Substitutions in a nanobody against an ethylbenzene dioxygenase ferredoxin

The target was the ferredoxin subunit of ethylbenzene dioxygenase from Gammaproteobacteria.

Target sequence: MTEAAEKNDLAFLCDASEPVEGEGFRVELPNFPALAVFKYDDKFFVIDDKCSHGNASLCDGDVDGCEVECPFHAGAFNFMTGEPTAAPCTVPVRTYEARVVEGKLYMVI

Starting nanobody, numbered sequentially along the chain: QVQLQESGGGLVQAGGSLRLSCATSTHINTFAMMAWFRQAPGKEREFVAVLIWFGSSTDYANSVKNRFTISRDNAKNTVYLQMNSLKPEDTAVYYCAASHFLRRDYSASYIDNWGQGTQVTVSS

Modelled complex:
């Protein structure tokens, strides 16, 4: 029902063809923290781009399966859940619900 | 970076019609929504109409419902506001707005791109 979609606050992120499996895709929105978009198993996952351990961009980290390494030393997160998967990262990063509509990627805010 | 250019304003008698246009410098489907706002002298800028990109959904302020119609032409990267049955209280500067964000209250605070405005004057 289109009315349910219209009741949610949404943000446009990018064309759904832009993120590539195996690497992060950075999105910067006006007056919003930078976001990292990951594609995995034909689904999209959106998290804060800033590593919770330090001032690092997760989009620049190595991707292995559903995990992304923090580029500044040994930390990792599951980008589907935001949970840290390797020390020294211990604090989850925020995740956002992704939606694809008509070939465009949005997130629920 | 994104530029919005309104046109089509002017002077019109009560009961008349005008069509406003808003051309964008980028493809209009790169936004979550495009909207029209208006501001009368001494008043705050108020919501008029919105076009939500996906689903081609539209919504209107109660004061203009059934008189105004928002529409788009994707090939021309242009959004229109058809204003019929105009009243003196519709006199205002009309602003085109676009945003990567869609809030269901259509708050002006979430608009990240504004046009310069076009004057609409409705004489009694």
């Amino acid at each position: 029902m289109t009315e349910a979609a219209e009741k949610n606050d949404l943000a446009f992120l990018c064309d759904a063809s832009e993120p590539v499996e195996g690497e992060g895709f950075r999105v910067e929105l006006p007056n919003f923290p930078a976001l990292a978009v990951f594609k995995y198993d034909d689904k999209f996952f959106v998290i804060d781009d800033k590593c919770s351990h330090g001032n690092a961009s997760l989009c620049d980290g190595d991707v292995d399966g559903c995990e992304v390494e923090c580029p500044f030393h040994a930390g990792a997160f599951n980008f589907m859940t935001g949970e840290p998967t390797a020390a020294p990262c211990t604090v989850p990063v925020r995740t956002y619900e992704a939606r694809v509509v008509e070939g465009k990627l949005y997130m629920v805010i | 970076q994104v530029q919005l250019q309104e046109s089509g304003g002017g002077l019109v008698q009560a009961g008349g019609s005008l069509r406003l246009s808003c051309a964008t410098s980028t493809h209009i489907n790169t936004f979550a929504m495009m909207a029209w706002f208006r501001q009368a002298p001494g008043k705050e800028r108020e919501f008029v109409a919105v076009l939500i990109w996906f689903g081609s959904s539209t919504d209107y302020a109660n004061s203009v419902k059934n008189r105004f119609t928002i529409s788009r032409d994707n090939a021309k990267n242009t959004v229109y506001l058809q204003m019929n049955s105009l009243k003196p209280e519709d006199t205002a500067v009309y602003y085109c707005a676009a945003s990567h964000f869609l809030r269901r209250d259509y708050s002006a605070s979430y608009i990240d791109n504004w046009g310069q405005g076009t004057q609409v004057t409705v004489s009694s």

All structures and binding outcomes described here were predicted by computer, not measured.

The first mutant carried W53G in the binder's CDR2, where Trp53 lay against target Glu102 and Lys104. The substitution was predicted to make a looser binder than the starting design, which remained the running best. No reliable binding geometry emerged. Glycine has no side chain, and in this setting nothing appeared to make up for the lost indole ring.

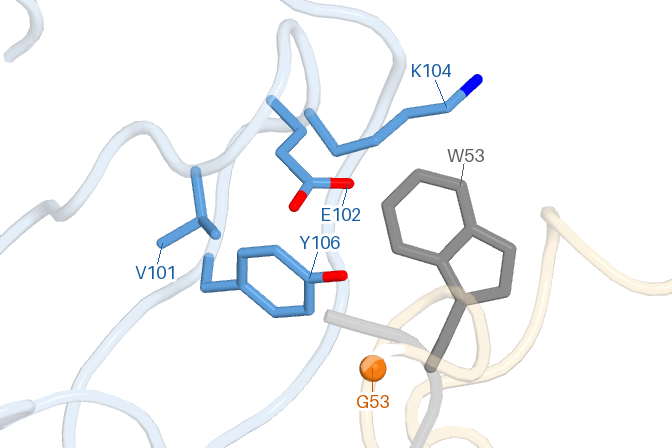
W53G beside target Val101, Glu102, Lys104 and Tyr106, with the old side chain in gray, the new residue in orange and the target residues in blue. Each close-up shows one of several predicted models, with close polar atoms joined by dashes; some don't hold up in repeat predictions, and the text doesn't count them.

N29R replaced a CDR1 asparagine that only grazed target Phe12 and Lys104. With it included, the binder was expected to underperform the running best. The mutant could not be placed with confidence, though a long, positive side chain may have been unwelcome near the target's lysine.

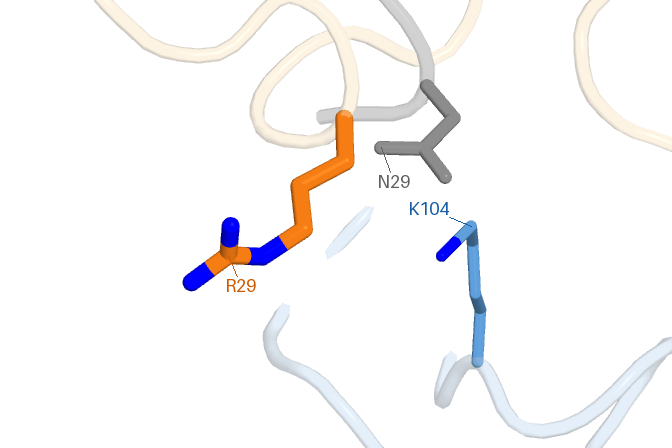
N29R beside target Lys104.

D112W altered CDR3, where Asp112 rested on Pro30 in a target loop. Relative to the running best, it made the computed interaction weaker. The mutant's position on the target was uncertain. Aromatic rings often stack well on proline, but tryptophan was perhaps too bulky here.

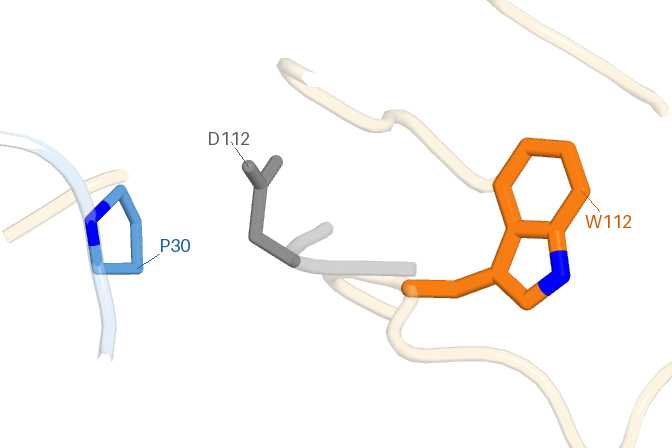
D112W beside target Pro30.

R104A/D112Y changed the same aspartate together with binder Arg104. The arginine had leaned on target Lys7 and hydrogen-bonded to its backbone, while its own backbone bonded to target Asp9. The pair was judged neutral for predicted binding and was not kept. Ala104 retained the packing and the Asp9 bond but lost the bond to Lys7, and Tyr112 reached target Pro30 and Asn31. A loss and a gain may have cancelled, or both may have mattered little.

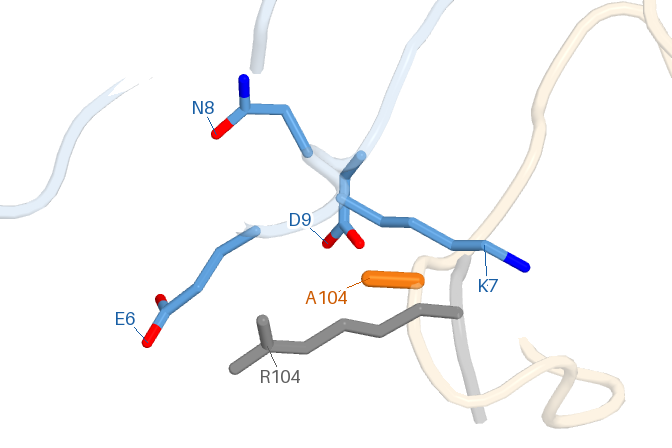
R104A beside target Glu6, Lys7, Asn8 and Asp9.

T30G/S57D changed binder Thr30, which brushed target Phe12, and binder Ser57, which had no lasting contact. In the model, this mutant engaged the target about as strongly as the running best did, and it was set aside. Gly30 still brushed Phe12 and Asp57 found no partner, suggesting that neither position contributed much in this design.

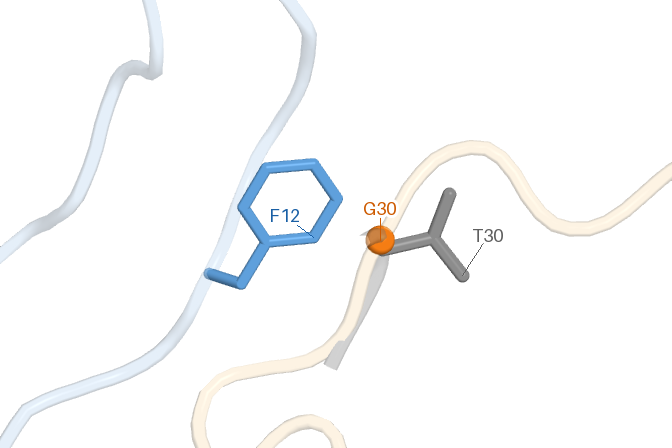
T30G beside target Phe12.

R103Y removed a CDR3 arginine that lay along target Asp9 and formed a salt bridge with it. The prediction was a looser binder than the running best. No dependable complex was obtained, but the likely cost was the charge pairing, which a neutral tyrosine cannot supply.

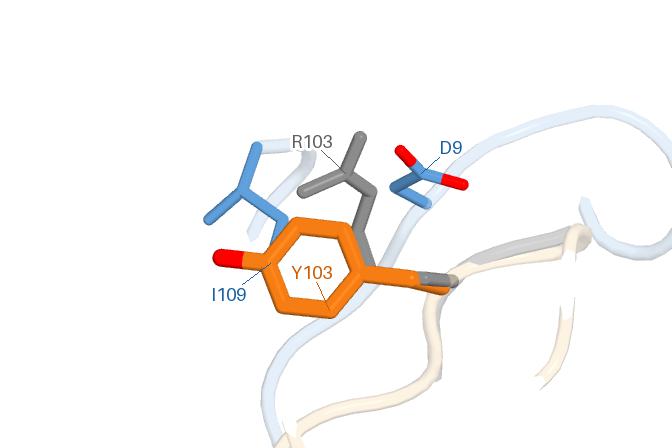
R103Y beside target Asp9 and Ile109.

S57K/F101R changed the binder's unengaged Ser57 along with its Phe101, which nestled among target Ala11, Leu29, Phe32 and Ile109. Carrying both substitutions, the binder was expected to fall short of the running best. Its placement was unresolved. A charge forced into that hydrophobic patch was the more plausible cause, although the substitutions were not tested separately.

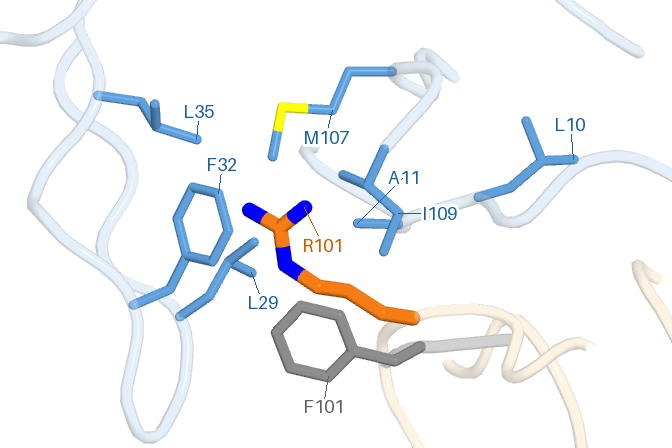
F101R, laid onto the earlier design's pose, among target residues including Ala11, Leu29, Phe32 and Ile109.

D112E lengthened the binder's aspartate beside target Pro30 by a methylene group. It made the modelled interaction stronger, and the mutant became the running best. Glu112 still rested on Pro30 and gained no partner, so the contacts did not explain the improvement. The extra reach may have allowed a more comfortable fit without the bulk of tryptophan.

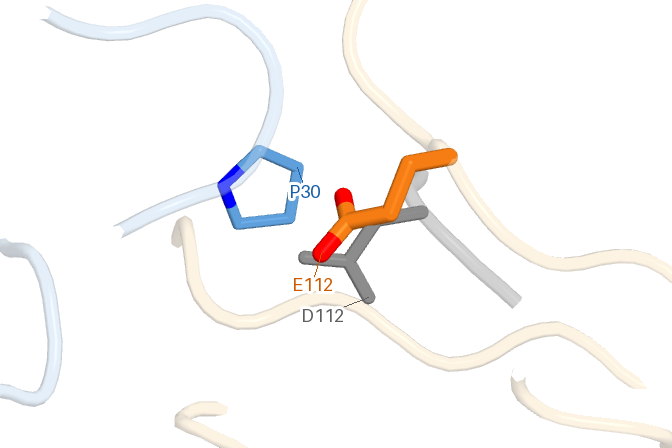
D112E beside target Pro30.

On the D112E background, A32S added a hydroxyl to a CDR1 alanine in marginal contact with target Phe12 and Tyr106. It counted as a loss for predicted binding. Ser32 did form a hydrogen bond to the backbone of Phe12, but that bond may not have repaid the cost of stripping water from the hydroxyl.

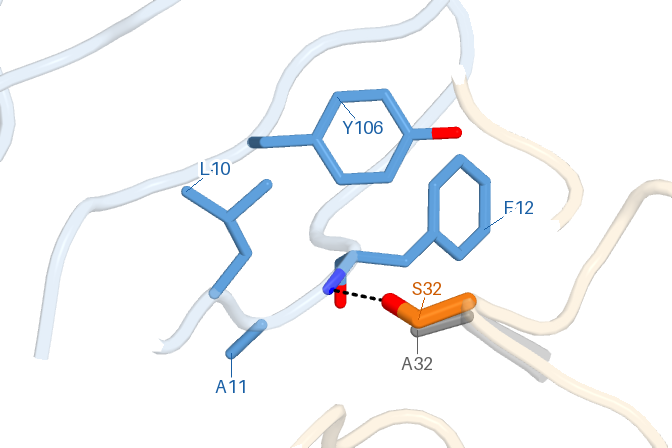
A32S beside target Leu10, Ala11, Phe12 and Tyr106.

F101Y added a hydroxyl to binder Phe101, whose ring now touched target Pro30 as well as Ala11, Leu29, Phe32 and Ile109. The mutant was computed to engage the target less strongly than the running best did. No trustworthy arrangement was found. Taken with the mutant containing Arg101, this suggested a patch with little tolerance for polar groups.

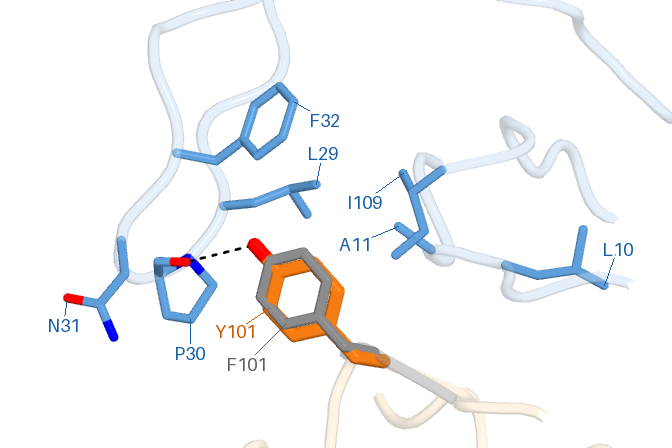
F101Y among target residues including Ala11, Leu29, Pro30, Phe32 and Ile109.

F54G deleted a CDR2 ring that covered Leu10, Val101 and Tyr106 on the target's strands. It was predicted to loosen binding relative to the running best. The mutant had no well-defined position, probably because glycine left that largely nonpolar surface bare and made the loop more flexible.

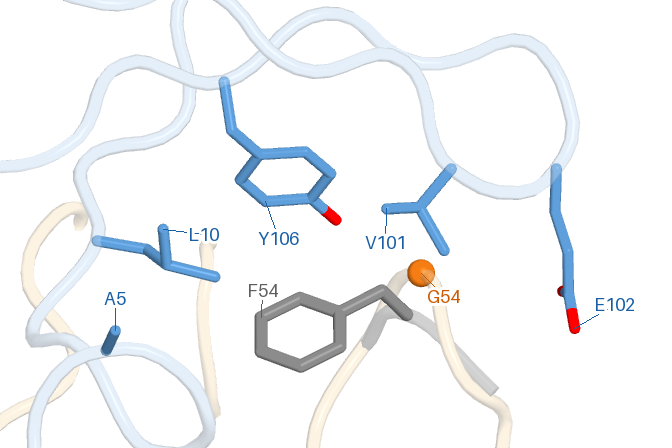
F54G beside target residues including Leu10, Val101 and Tyr106.

L102M changed a CDR3 leucine whose backbone was hydrogen-bonded to that of target Leu10. With methionine there, the binder was expected to underperform the running best by a wide margin. It could not be positioned reliably, and the earlier contact did not explain the loss, since methionine offers the same backbone. The branched leucine may have helped hold the loop in shape.

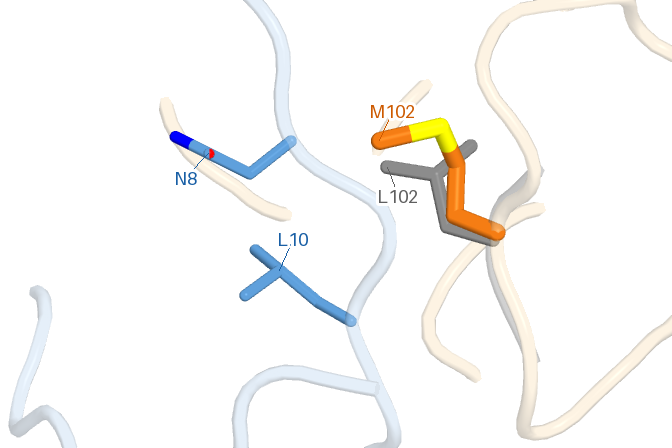
L102M beside target Asn8 and Leu10.

T30N put an amide in place of binder Thr30, which still only skimmed target Phe12. It strengthened the predicted interaction, making T30N/D112E the running best. Asn30 settled against Phe12 and hydrogen-bonded to target Lys104. Elsewhere, binder Phe54, His100 and Leu102 gained packing against target Arg99, Phe12 and Leu10, respectively, so the benefit may have come partly from closer seating of the whole binder.

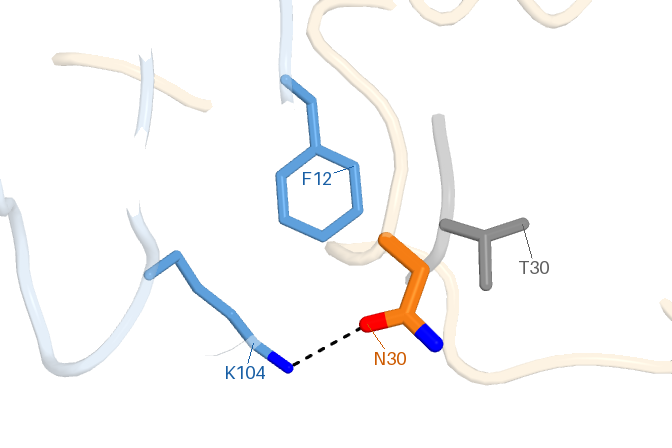
T30N beside target Phe12 and Lys104.

W53G/R104Y was made on that background. By then binder Trp53 only grazed target Val101 and Tyr106. Binder Arg104 lay against target Lys7, bonded to the backbone of Glu6, Lys7 and Asn8, and kept its own backbone bond to Asp9. The pair was a large win for predicted binding, and T30N/W53G/R104Y/D112E became the running best.

Tyr104 packed against target Lys7 and Asn8 and preserved the Asp9 bond. The backbones of binder Gly53 and Gly55 gained hydrogen bonds to target Lys104 and Glu102, respectively, while Asn30 lost its packing and hydrogen bond and Phe54 left target Arg99. W53G alone had been unfavorable in the starting design, but the tryptophan had since become less engaged, and removing it may now have let the CDR2 backbone approach the target. Tyr104 could also have supplied the gain, so neither substitution could be credited alone.

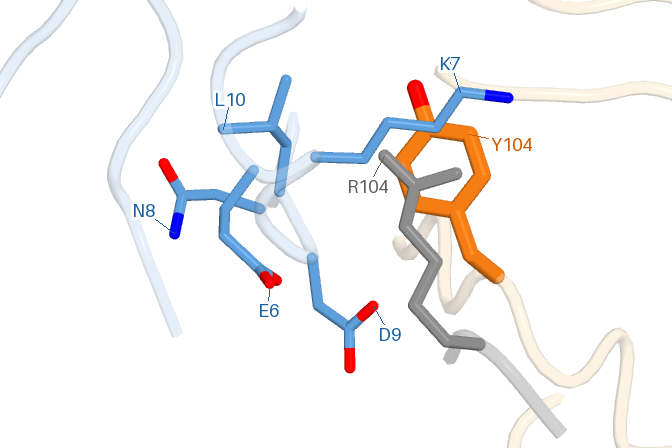
R104Y beside target Glu6, Lys7, Asn8, Asp9 and Leu10.

N29R was then made in this design, where the backbone of binder Asn29 bonded to target Lys104. The mutant was modelled as engaging the target far less strongly than the running best did. Arg29 merely packed against Lys104, and the bond from binder Gly53 to that lysine also disappeared. Bulk and like charge probably disturbed the lysine, which would fit the earlier N29R result too.

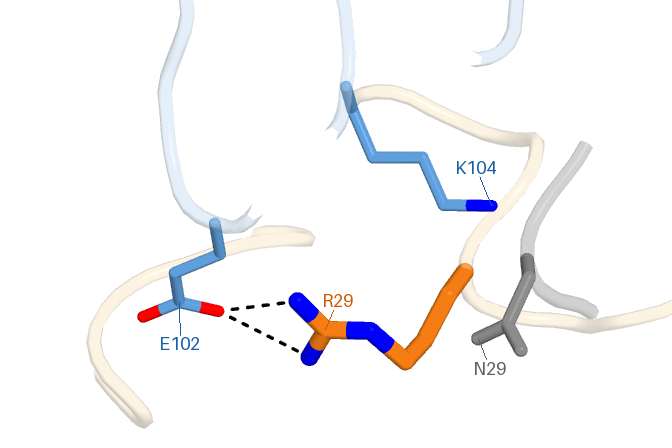
N29R beside target Glu102 and Lys104.

N30I placed a branched hydrocarbon at binder Asn30, now only in faint contact with target Phe12. It was predicted to make a much looser binder than the running best. Ile30 touched Phe12 just as faintly, so the contacts offered no explanation. Asparagine and glycine readily adopt turn conformations that isoleucine resists, but threonine is also branched and had been tolerated, leaving loop shape a tentative reason at best.

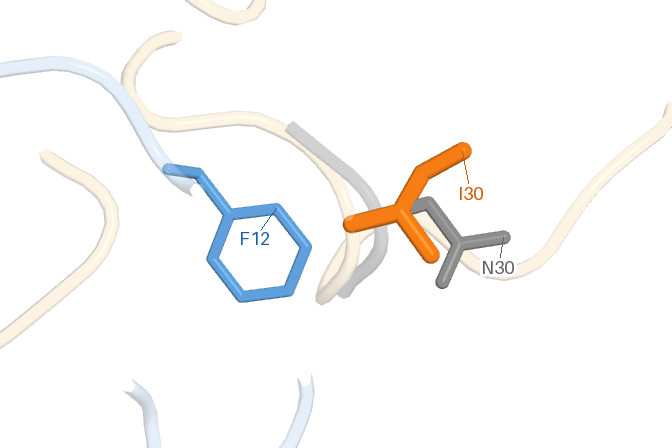
N30I beside target Phe12.

The best design overall was T30N/W53G/R104Y/D112E. It was predicted to bind far better than the starting nanobody, with moderate confidence in the modelled interface.

Final sequence: QVQLQESGGGLVQAGGSLRLSCATSTHINNFAMMAWFRQAPGKEREFVAVLIGFGSSTDYANSVKNRFTISRDNAKNTVYLQMNSLKPEDTAVYYCAASHFLRYDYSASYIENWGQGTQVTVSS

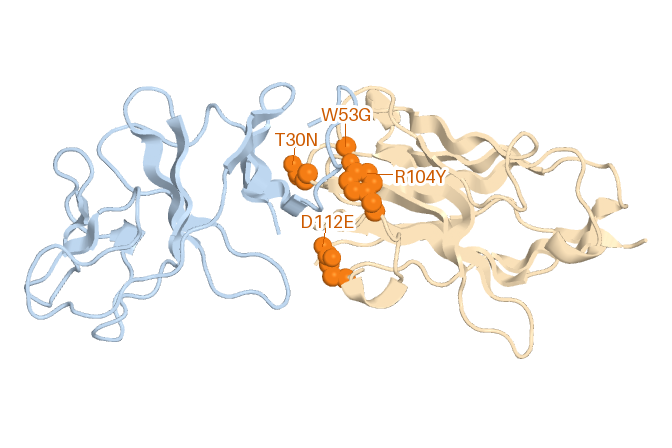
The whole final complex, with the target in pale blue, the binder in pale orange and the side chains that differ from the start as orange spheres.

For this target, the predictions favored a CDR3 that paired with a strand, with the backbones of binder His100 and Leu102 bonded to those of target Phe12 and Leu10. They favored phenylalanine at binder position 101, in the hydrophobic patch around target Leu29 and Phe32, and at 54, over target Leu10, Val101 and Tyr106. Elsewhere in the binder they preferred leucine at 102, arginine at 103 opposite target Asp9, glutamate at 112 beside target Pro30, and asparagine at 30. Gly53 and Tyr104 were favored as a pair, in a design whose CDR1 and CDR2 backbones held target Lys104 and Glu102.

The predictions disfavored arginine at binder position 29, isoleucine at 30, serine at 32, loss of the ring at 54, polar groups at 101, tyrosine at 103 and tryptophan at 112. They also argued against assuming that a conservative change such as L102M was safe, or that a result for W53G alone would hold in other company.